# Tuning a nanobody against a bacterial GNAT acetyltransferase

The nanobody in this post covers a patch of strands and loops, bordered by a helix, on a bacterial GNAT family N-acetyltransferase. The surface mixes exposed backbone, hydrophobic side chains and several charges. Every structure and binding outcome here is computed rather than measured.

Target sequence: MWPDKDLSFVQLEEDVDGHHFGLYVGNVLVTVISLFVEDNRAQFRKFATLRQEQGKGYGSKLLEFTLQEAQRRGAVTVWCNARASKVAFYRKFGLQPTDSVFRKAGVDYVILEKALI

Starting nanobody: DVQLVESGGGLVQPGGSLRLSCAASGFTFSDSVLGWFRQAPGKEREFIGAIFVGSDIAYYADSEQGRFTISRDNSKNTLYLQMNSLRPEDTAVYYCAKRVVREGYIPGLKPEFYWGQGTLVTVSS

Here is the predicted structure of the unmutated complex.
């Protein structure tokens, strides 16, 4: 149906802490992300694509889905802790660097935010 | 004890290029996050971009259109700003800044900076 693979967006689980989504290509779970909505703000975390499936746009598709889910769930702002090496990728989706940076386990992070509506 | 000294400012014609330097001392250069800001006459200080010195990963303000490049030389403890295709609206005092970085995310903590003295760039024919 779609270009060369059957894609499906699935909510893997839901718990008191958040909503966990996945993108399947056929029967293979390729990309995952966790969305946490509190008050009118949302945070996403644990965004990862299988190594051998990276660079094929799957992460972009799941991130777009997740941002729409955040908005549907009432969030007016979405944010994340981004590795410094990924800032350029996230900016493509309207996530902008804030003044907040930190280091954790030797990895540099910057906090990114996007206004939703 | 943190010292940041900018240099390389001056008069340049529109369309020209200029490289600013920031000599750093008083901290471990390779563990730092350094950035460039500018302040045009009558305007607020504007973020240009920053670099994670250790990983050599730079990022830029949304308003930047690829004319400016941030780099560093660890052997000289020096941060650079390469400015190309300069326009009169780029006239400003350019500042080097060191961001305070903490272990882990601390909600509500406001960013802290150490600032250099600035170097004046004038773009005029």
């Amino acid at each position: 149906m779609w270009p060369d693979k059957d894609l499906s967006f699935v909510q893997l689980e839901e718990d008191v802490d958040g909503h966990h989504f996945g993108l399947y290509v056929g029967n293979v779970l390729v990309t995952v992300i966790s969305l946490f909505v509190e008050d009118n703000r949302a945070q996403f975390r644990k965004f990862a694509t299988l190594r051998q499936e990276q660079g094929k746009g799957y992460g972009s598709k799941l991130l777009e889905f997740t941002l729409q889910e955040a908005q549907r769930r009432g969030a007016v702002t979405v944010w994340c802790n981004a590795r410094a090496s990924k800032v350029a990728f996230y900016r493509k989706f309207g996530l902008q660097p804030t003044d907040s940076v930190f280091r954790k386990a030797g990895v540099d992070y910057v906090i990114l935010e996007k206004a939703l509506i | 004890d943190v010292q940041l000294v900018e240099s390389g400012g001056g008069l340049v014609q529109p369309g020209g290029s200029l490289r600013l330097s920031c000599a750093a001392s008083g901290f471990t250069f390779s563990d730092s996050v350094l950035g460039w800001f500018r302040q045009a006459p009558g305007k607020e200080r504007e973020f240009i971009g920053a670099i994670f010195v250790g990983s050599d990963i730079a990022y830029y303000a949304d308003s930047e259109q690829g004319r400016f490049t941030i780099s560093r030389d660890n052997s000289k403890n020096t941060l650079y700003l390469q400015m190309n295709s300069l326009r009169p609206e780029d006239t400003a005092v350019y500042y080097c800044a060191k961001r305070v970085v903490r272990e882990g995310y601390i909600p509500g903590l406001k960013p802290e900076f150490y600032w250099g003295q600035g170097t004046l760039v004038t773009v005029s024919s």

In the starting model, the binder's CDR3 runs along the target strand that carries Phe102 and Arg103. CDR2 rests against target Ala84 and Pro97, and the binder's framework Asp62 forms a salt bridge with target Arg91. Each mutant is built on the best design so far, called the baseline, and compared with it.

## 1. S55G

For binding to the target, S55G is predicted to be strongly detrimental. Ser55 in the binder's CDR2 only grazes target Asp108, yet with glycine the nanobody can no longer be placed reliably. So light a contact hardly explains the loss, though glycine's flexibility may unsettle the loop.

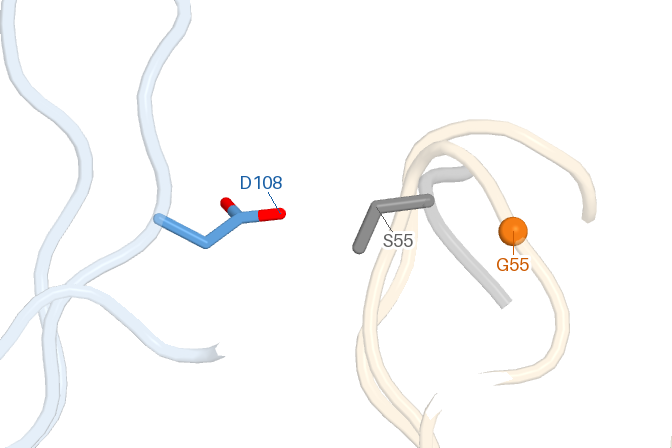
S55G near target Asp108, with the mutant laid onto the earlier pose; close-ups show old side chains in gray, new ones in orange and target residues in blue. Here and below, any dashes link polar atoms that lie close in one sampled model; some don't hold up in repeat predictions, and the text doesn't count them.

## 2. P111N

When P111N is introduced into the baseline, predicted binding declines. Pro111 in CDR3 lies against target Asp99, whereas the asparagine mutant has no dependable binding pose. Proline offers a compact nonpolar ring and restricts the backbone, and either property may be missed.

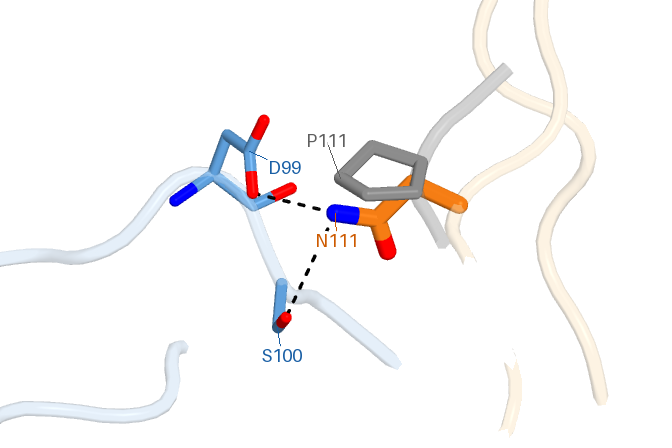
P111N beside target Asp99 and Ser100.

## 3. E103P

With E103P, affinity is expected to decrease sharply. The binder's Glu103, in CDR3, hydrogen-bonds to the backbone of target Ala105, and its two neighbors pair with the backbone of target Arg103. The mutant's placement is uncertain. Proline lacks an amide hydrogen and may force a shape that this closely paired stretch cannot accommodate.

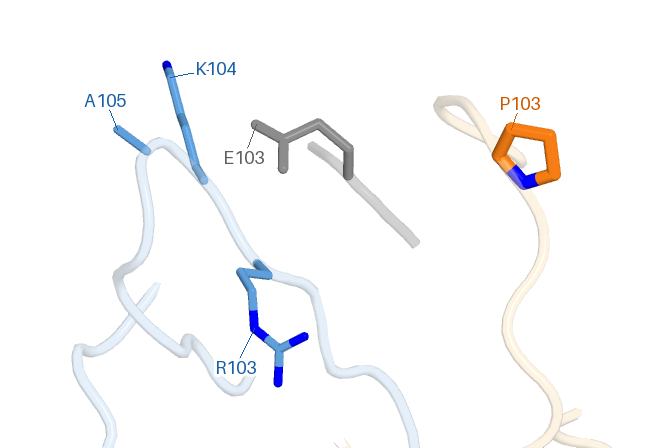
E103P laid onto the earlier pose, with target Arg103, Lys104 and Ala105.

## 4. D31Q

The modelled interaction between the target and the D31Q mutant suffers badly. Asp31 in CDR1 makes a backbone hydrogen bond to target Arg103, and with glutamine no convincing complex emerges. Glutamine could in principle keep a backbone bond, so aspartate's shorter length or its negative charge near the arginine may be what matters.

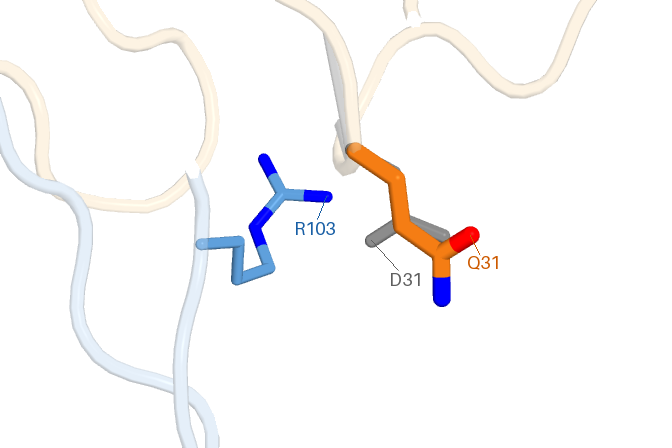
D31Q next to target Arg103.

## 5. F52Y

If F52Y is applied to the binder, predicted binding goes down steeply. Phe52 in CDR2 nestles among target Ala84, Val101 and Asp108, while the tyrosine mutant finds no trustworthy pose. Tyrosine adds only a hydroxyl, which suggests that this spot has little tolerance for extra bulk or polarity.

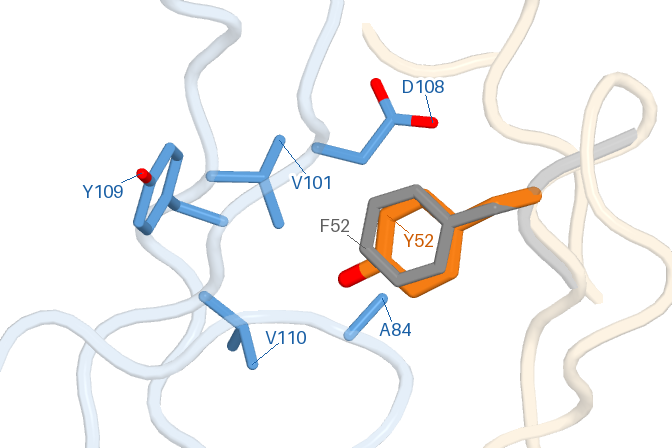
F52Y laid onto the earlier pose, with target Ala84, Val101, Asp108, Tyr109 and Val110.

## 6. P111H

P111H is computed to be detrimental to binding. As with asparagine, replacing the proline that meets target Asp99 leaves the complex poorly defined. Two different side chains give the same result, hinting that proline's own shape suits this part of CDR3. The starting design is still the baseline.

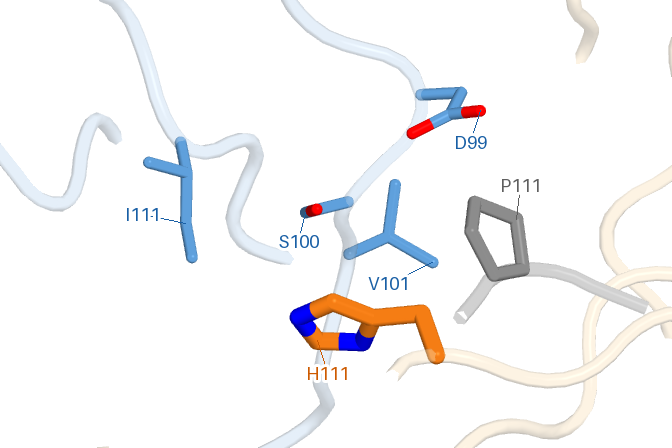
P111H with target Asp99, Ser100, Val101 and Ile111.

## 7. F113H

When F113H enters the baseline, predicted binding improves. Phe113 in CDR3 has no consistent contact with the target, but histidine brushes target Asp99, and the binder's Arg99 gains a salt bridge to that same aspartate. A smaller, polar ring is plausibly a better neighbor for a carboxylate. F113H is carried forward.

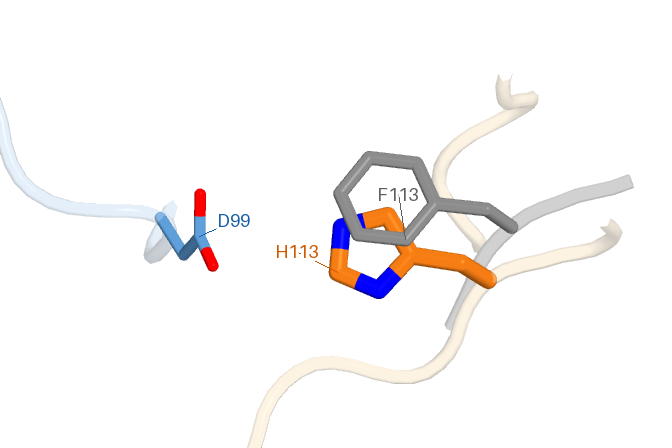
F113H beside target Asp99.

## 8. G104F

With G104F, affinity is predicted to decrease. Gly104 in CDR3 shares a backbone hydrogen bond with target Arg103, which phenylalanine trades for a glancing contact with target Phe102. The binder's Tyr105 picks up target Ser100, but its Glu103 loses the bond to target Ala105. Glycine probably lets the two backbones approach in a way that a bulky residue cannot.

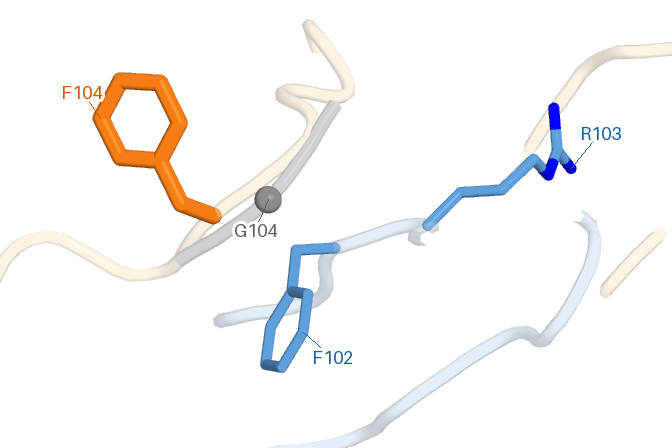
G104F with target Phe102 and Arg103.

## 9. V33D

The computed interaction between the target and the V33D mutant suffers. Val33 in CDR1 lightly touches target Arg103, while aspartate puts a negative charge near target Asp108, where repulsion is likely. Binder Phe47 gains contact with target Thr98 and Asp99. However, the binder loses Asp31's bond to target Arg103, Phe52's contact with target Val101 and Arg99's salt bridge.

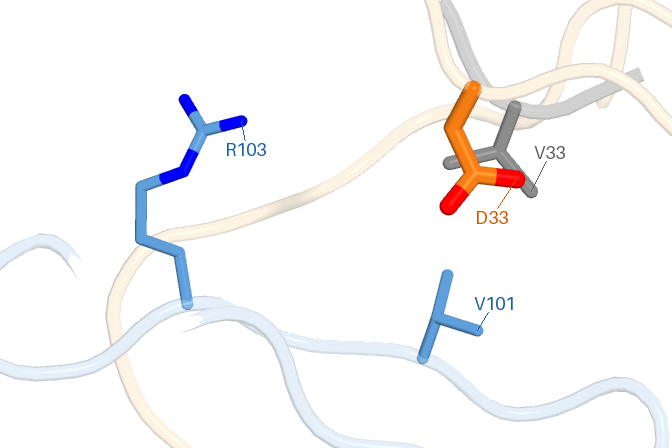
V33D with target Val101 and Arg103.

## 10. R99H

If R99H is applied to the binder, binding is expected to go up. Like the CDR3 arginine it replaces, histidine hydrogen-bonds to the backbone of target Asp99 and sits against that residue and target Val101. The salt bridge disappears, but binder Phe47 now meets target Thr98 and Asp99, and binder Tyr105 reaches target Asn81.

The compact ring may let the surfaces settle together well enough to outweigh the lost charge pair. R99H joins F113H in the baseline.

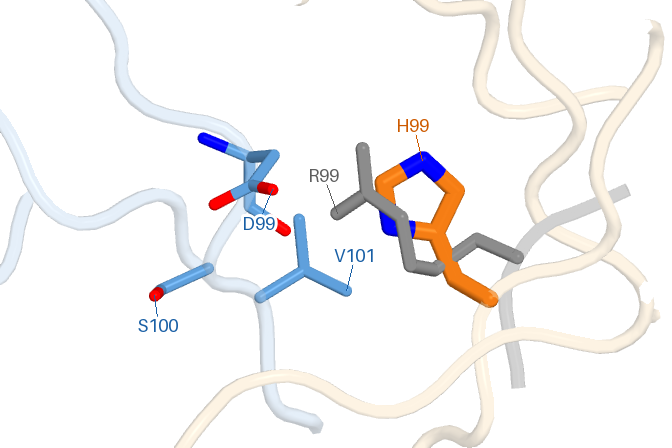
R99H with target Asp99, Ser100 and Val101.

## 11. P111H

On the updated baseline, P111H is predicted to be highly detrimental. Binder Pro111 now lies against target Asp99 and Ser100, and histidine keeps no stable contact with the target. Binder Tyr105 also loses target Asn81, consistent with proline supporting the wider shape of CDR3.

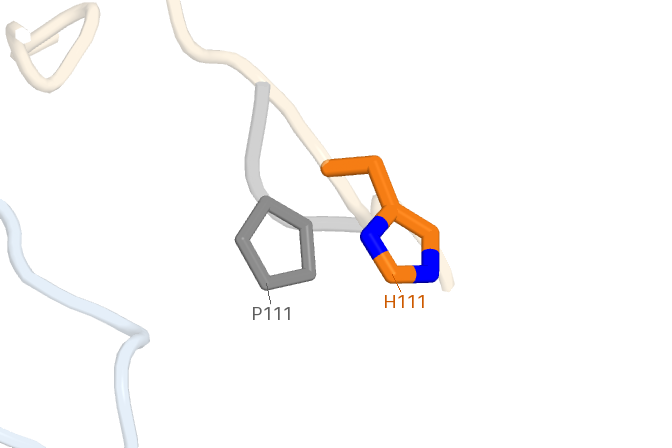
P111H with the old binder laid onto the new pose and no target residue close enough to draw.

## 12. Y59H

When Y59H is introduced, modelled binding declines. Tyr59 in CDR2 rests on target Pro97 and Val110. Histidine keeps the former, touches target Val87 and hydrogen-bonds to the backbone of target Ala84, but it gives up Val110, and binder Asp31 loses its bond to target Arg103. The new hydrogen bond apparently does not repay having a smaller, more polar ring on this hydrophobic patch.

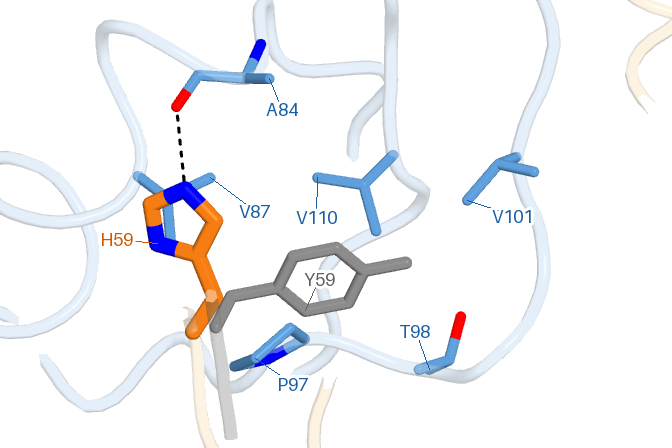
Y59H among target Ala84, Val87, Pro97, Thr98, Val101 and Val110.

## 13. F52Y

With F52Y on the current baseline, predicted affinity decreases greatly. Tyrosine retains Phe52's contacts with target Ala84, Asp108 and Val110 but loses target Val101. Binder Asp31 also swaps its backbone bond to target Arg103 for a salt bridge. The hydroxyl may push the ring out of its seat, which would fit both F52Y results.

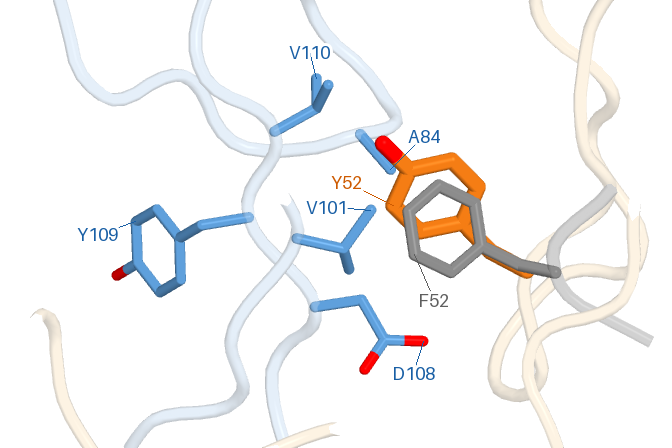
F52Y among target Ala84, Val101, Asp108, Tyr109 and Val110.

## 14. K110R

The predicted interaction between the target and the K110R mutant is essentially unaffected. Neither lysine nor arginine at this CDR3 position makes a lasting contact with the target, and the positive charge is preserved. The baseline keeps Lys110.

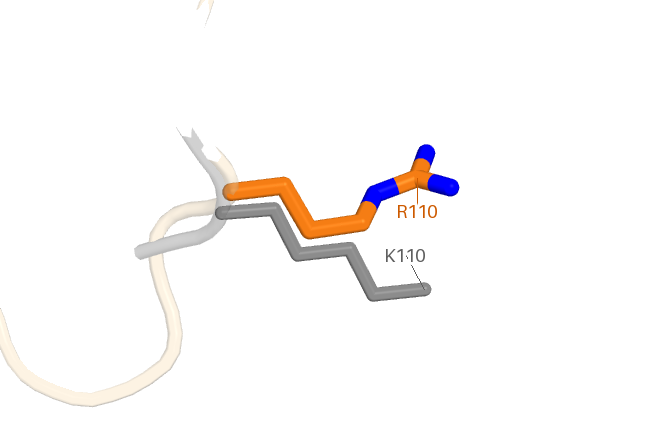
K110R, with no target residue near enough to draw.

## 15. H113N

If H113N is applied to the binder, computed binding goes down. Binder His113 by now leans on target Asp99. Asparagine does not hold that contact, and binder Tyr105 slips away from target Asn81. Since histidine also outperforms phenylalanine here, the position seems to favor a side chain that is both a ring and polar.

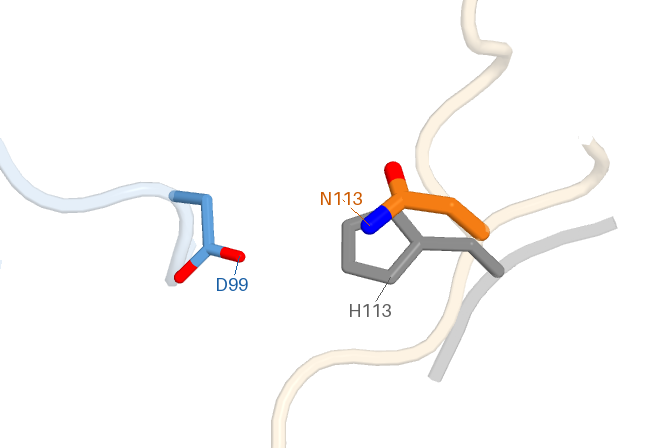
H113N beside target Asp99.

## 16. Y59F

For binding to the target, Y59F is predicted to be beneficial. Phenylalanine keeps tyrosine's contacts with target Pro97 and Val110 and adds target Val101. Removing the hydroxyl probably lets the ring fit more snugly among these nonpolar side chains, in keeping with the poorer result for histidine. Y59F is retained.

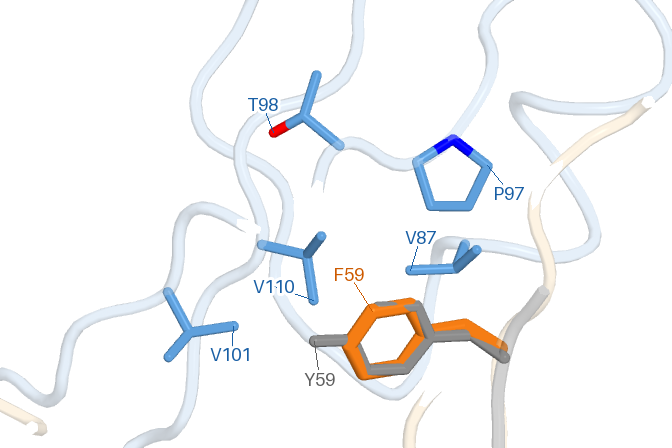
Y59F among target Val87, Pro97, Thr98, Val101 and Val110.

## What this target wants from a binder

The best design overall is F113H+R99H+Y59F. It is predicted to bind far better than the starting nanobody, and its interface is modelled with confidence.

Final nanobody: DVQLVESGGGLVQPGGSLRLSCAASGFTFSDSVLGWFRQAPGKEREFIGAIFVGSDIAFYADSEQGRFTISRDNSKNTLYLQMNSLRPEDTAVYYCAKHVVREGYIPGLKPEHYWGQGTLVTVSS

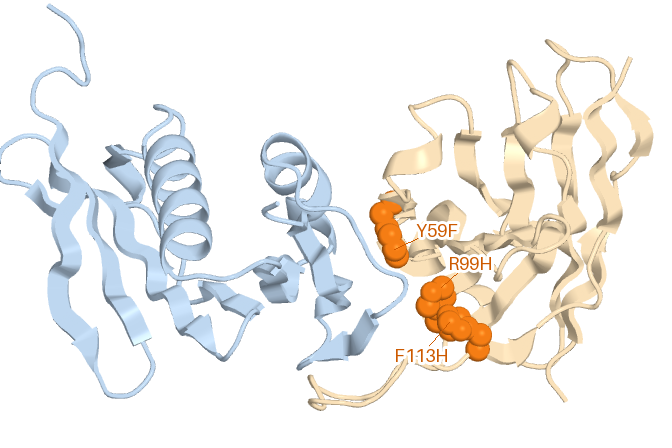
The whole final complex, with the target in pale blue, the binder in pale orange and the side chains that differ from the start as orange spheres.

The predictions favor a CDR3 that pairs with the target's backbone. Binder Arg102 and Gly104 bond to target Arg103, binder Glu103 bonds to target Ala105, and binder Tyr105 spreads over target Trp79, Asn81, Phe102 and Ile111. The binder's Asp31 and Asp62 add polar links to target Arg103 and Arg91, respectively. Arg102, Tyr105 and Asp62 are never substituted, so their roles rest on modelled contacts alone.

On the hydrophobic patch formed by target Ala84, Pro97, Val101 and Val110, the models prefer phenylalanine at binder positions 52 and 59. Around target Asp99, they prefer compact rings, with histidine at binder positions 99 and 113 and proline at 111, even at the cost of a salt bridge.

In the binder, the predictions argue against tyrosine at 52, polar rings at 59, glutamine at 31 and a negative charge at 33, close to target Asp108. They also disfavor substitutions likely to reshape the loops: glycine at 55, proline at 103, a bulky residue at 104 or the loss of proline at 111.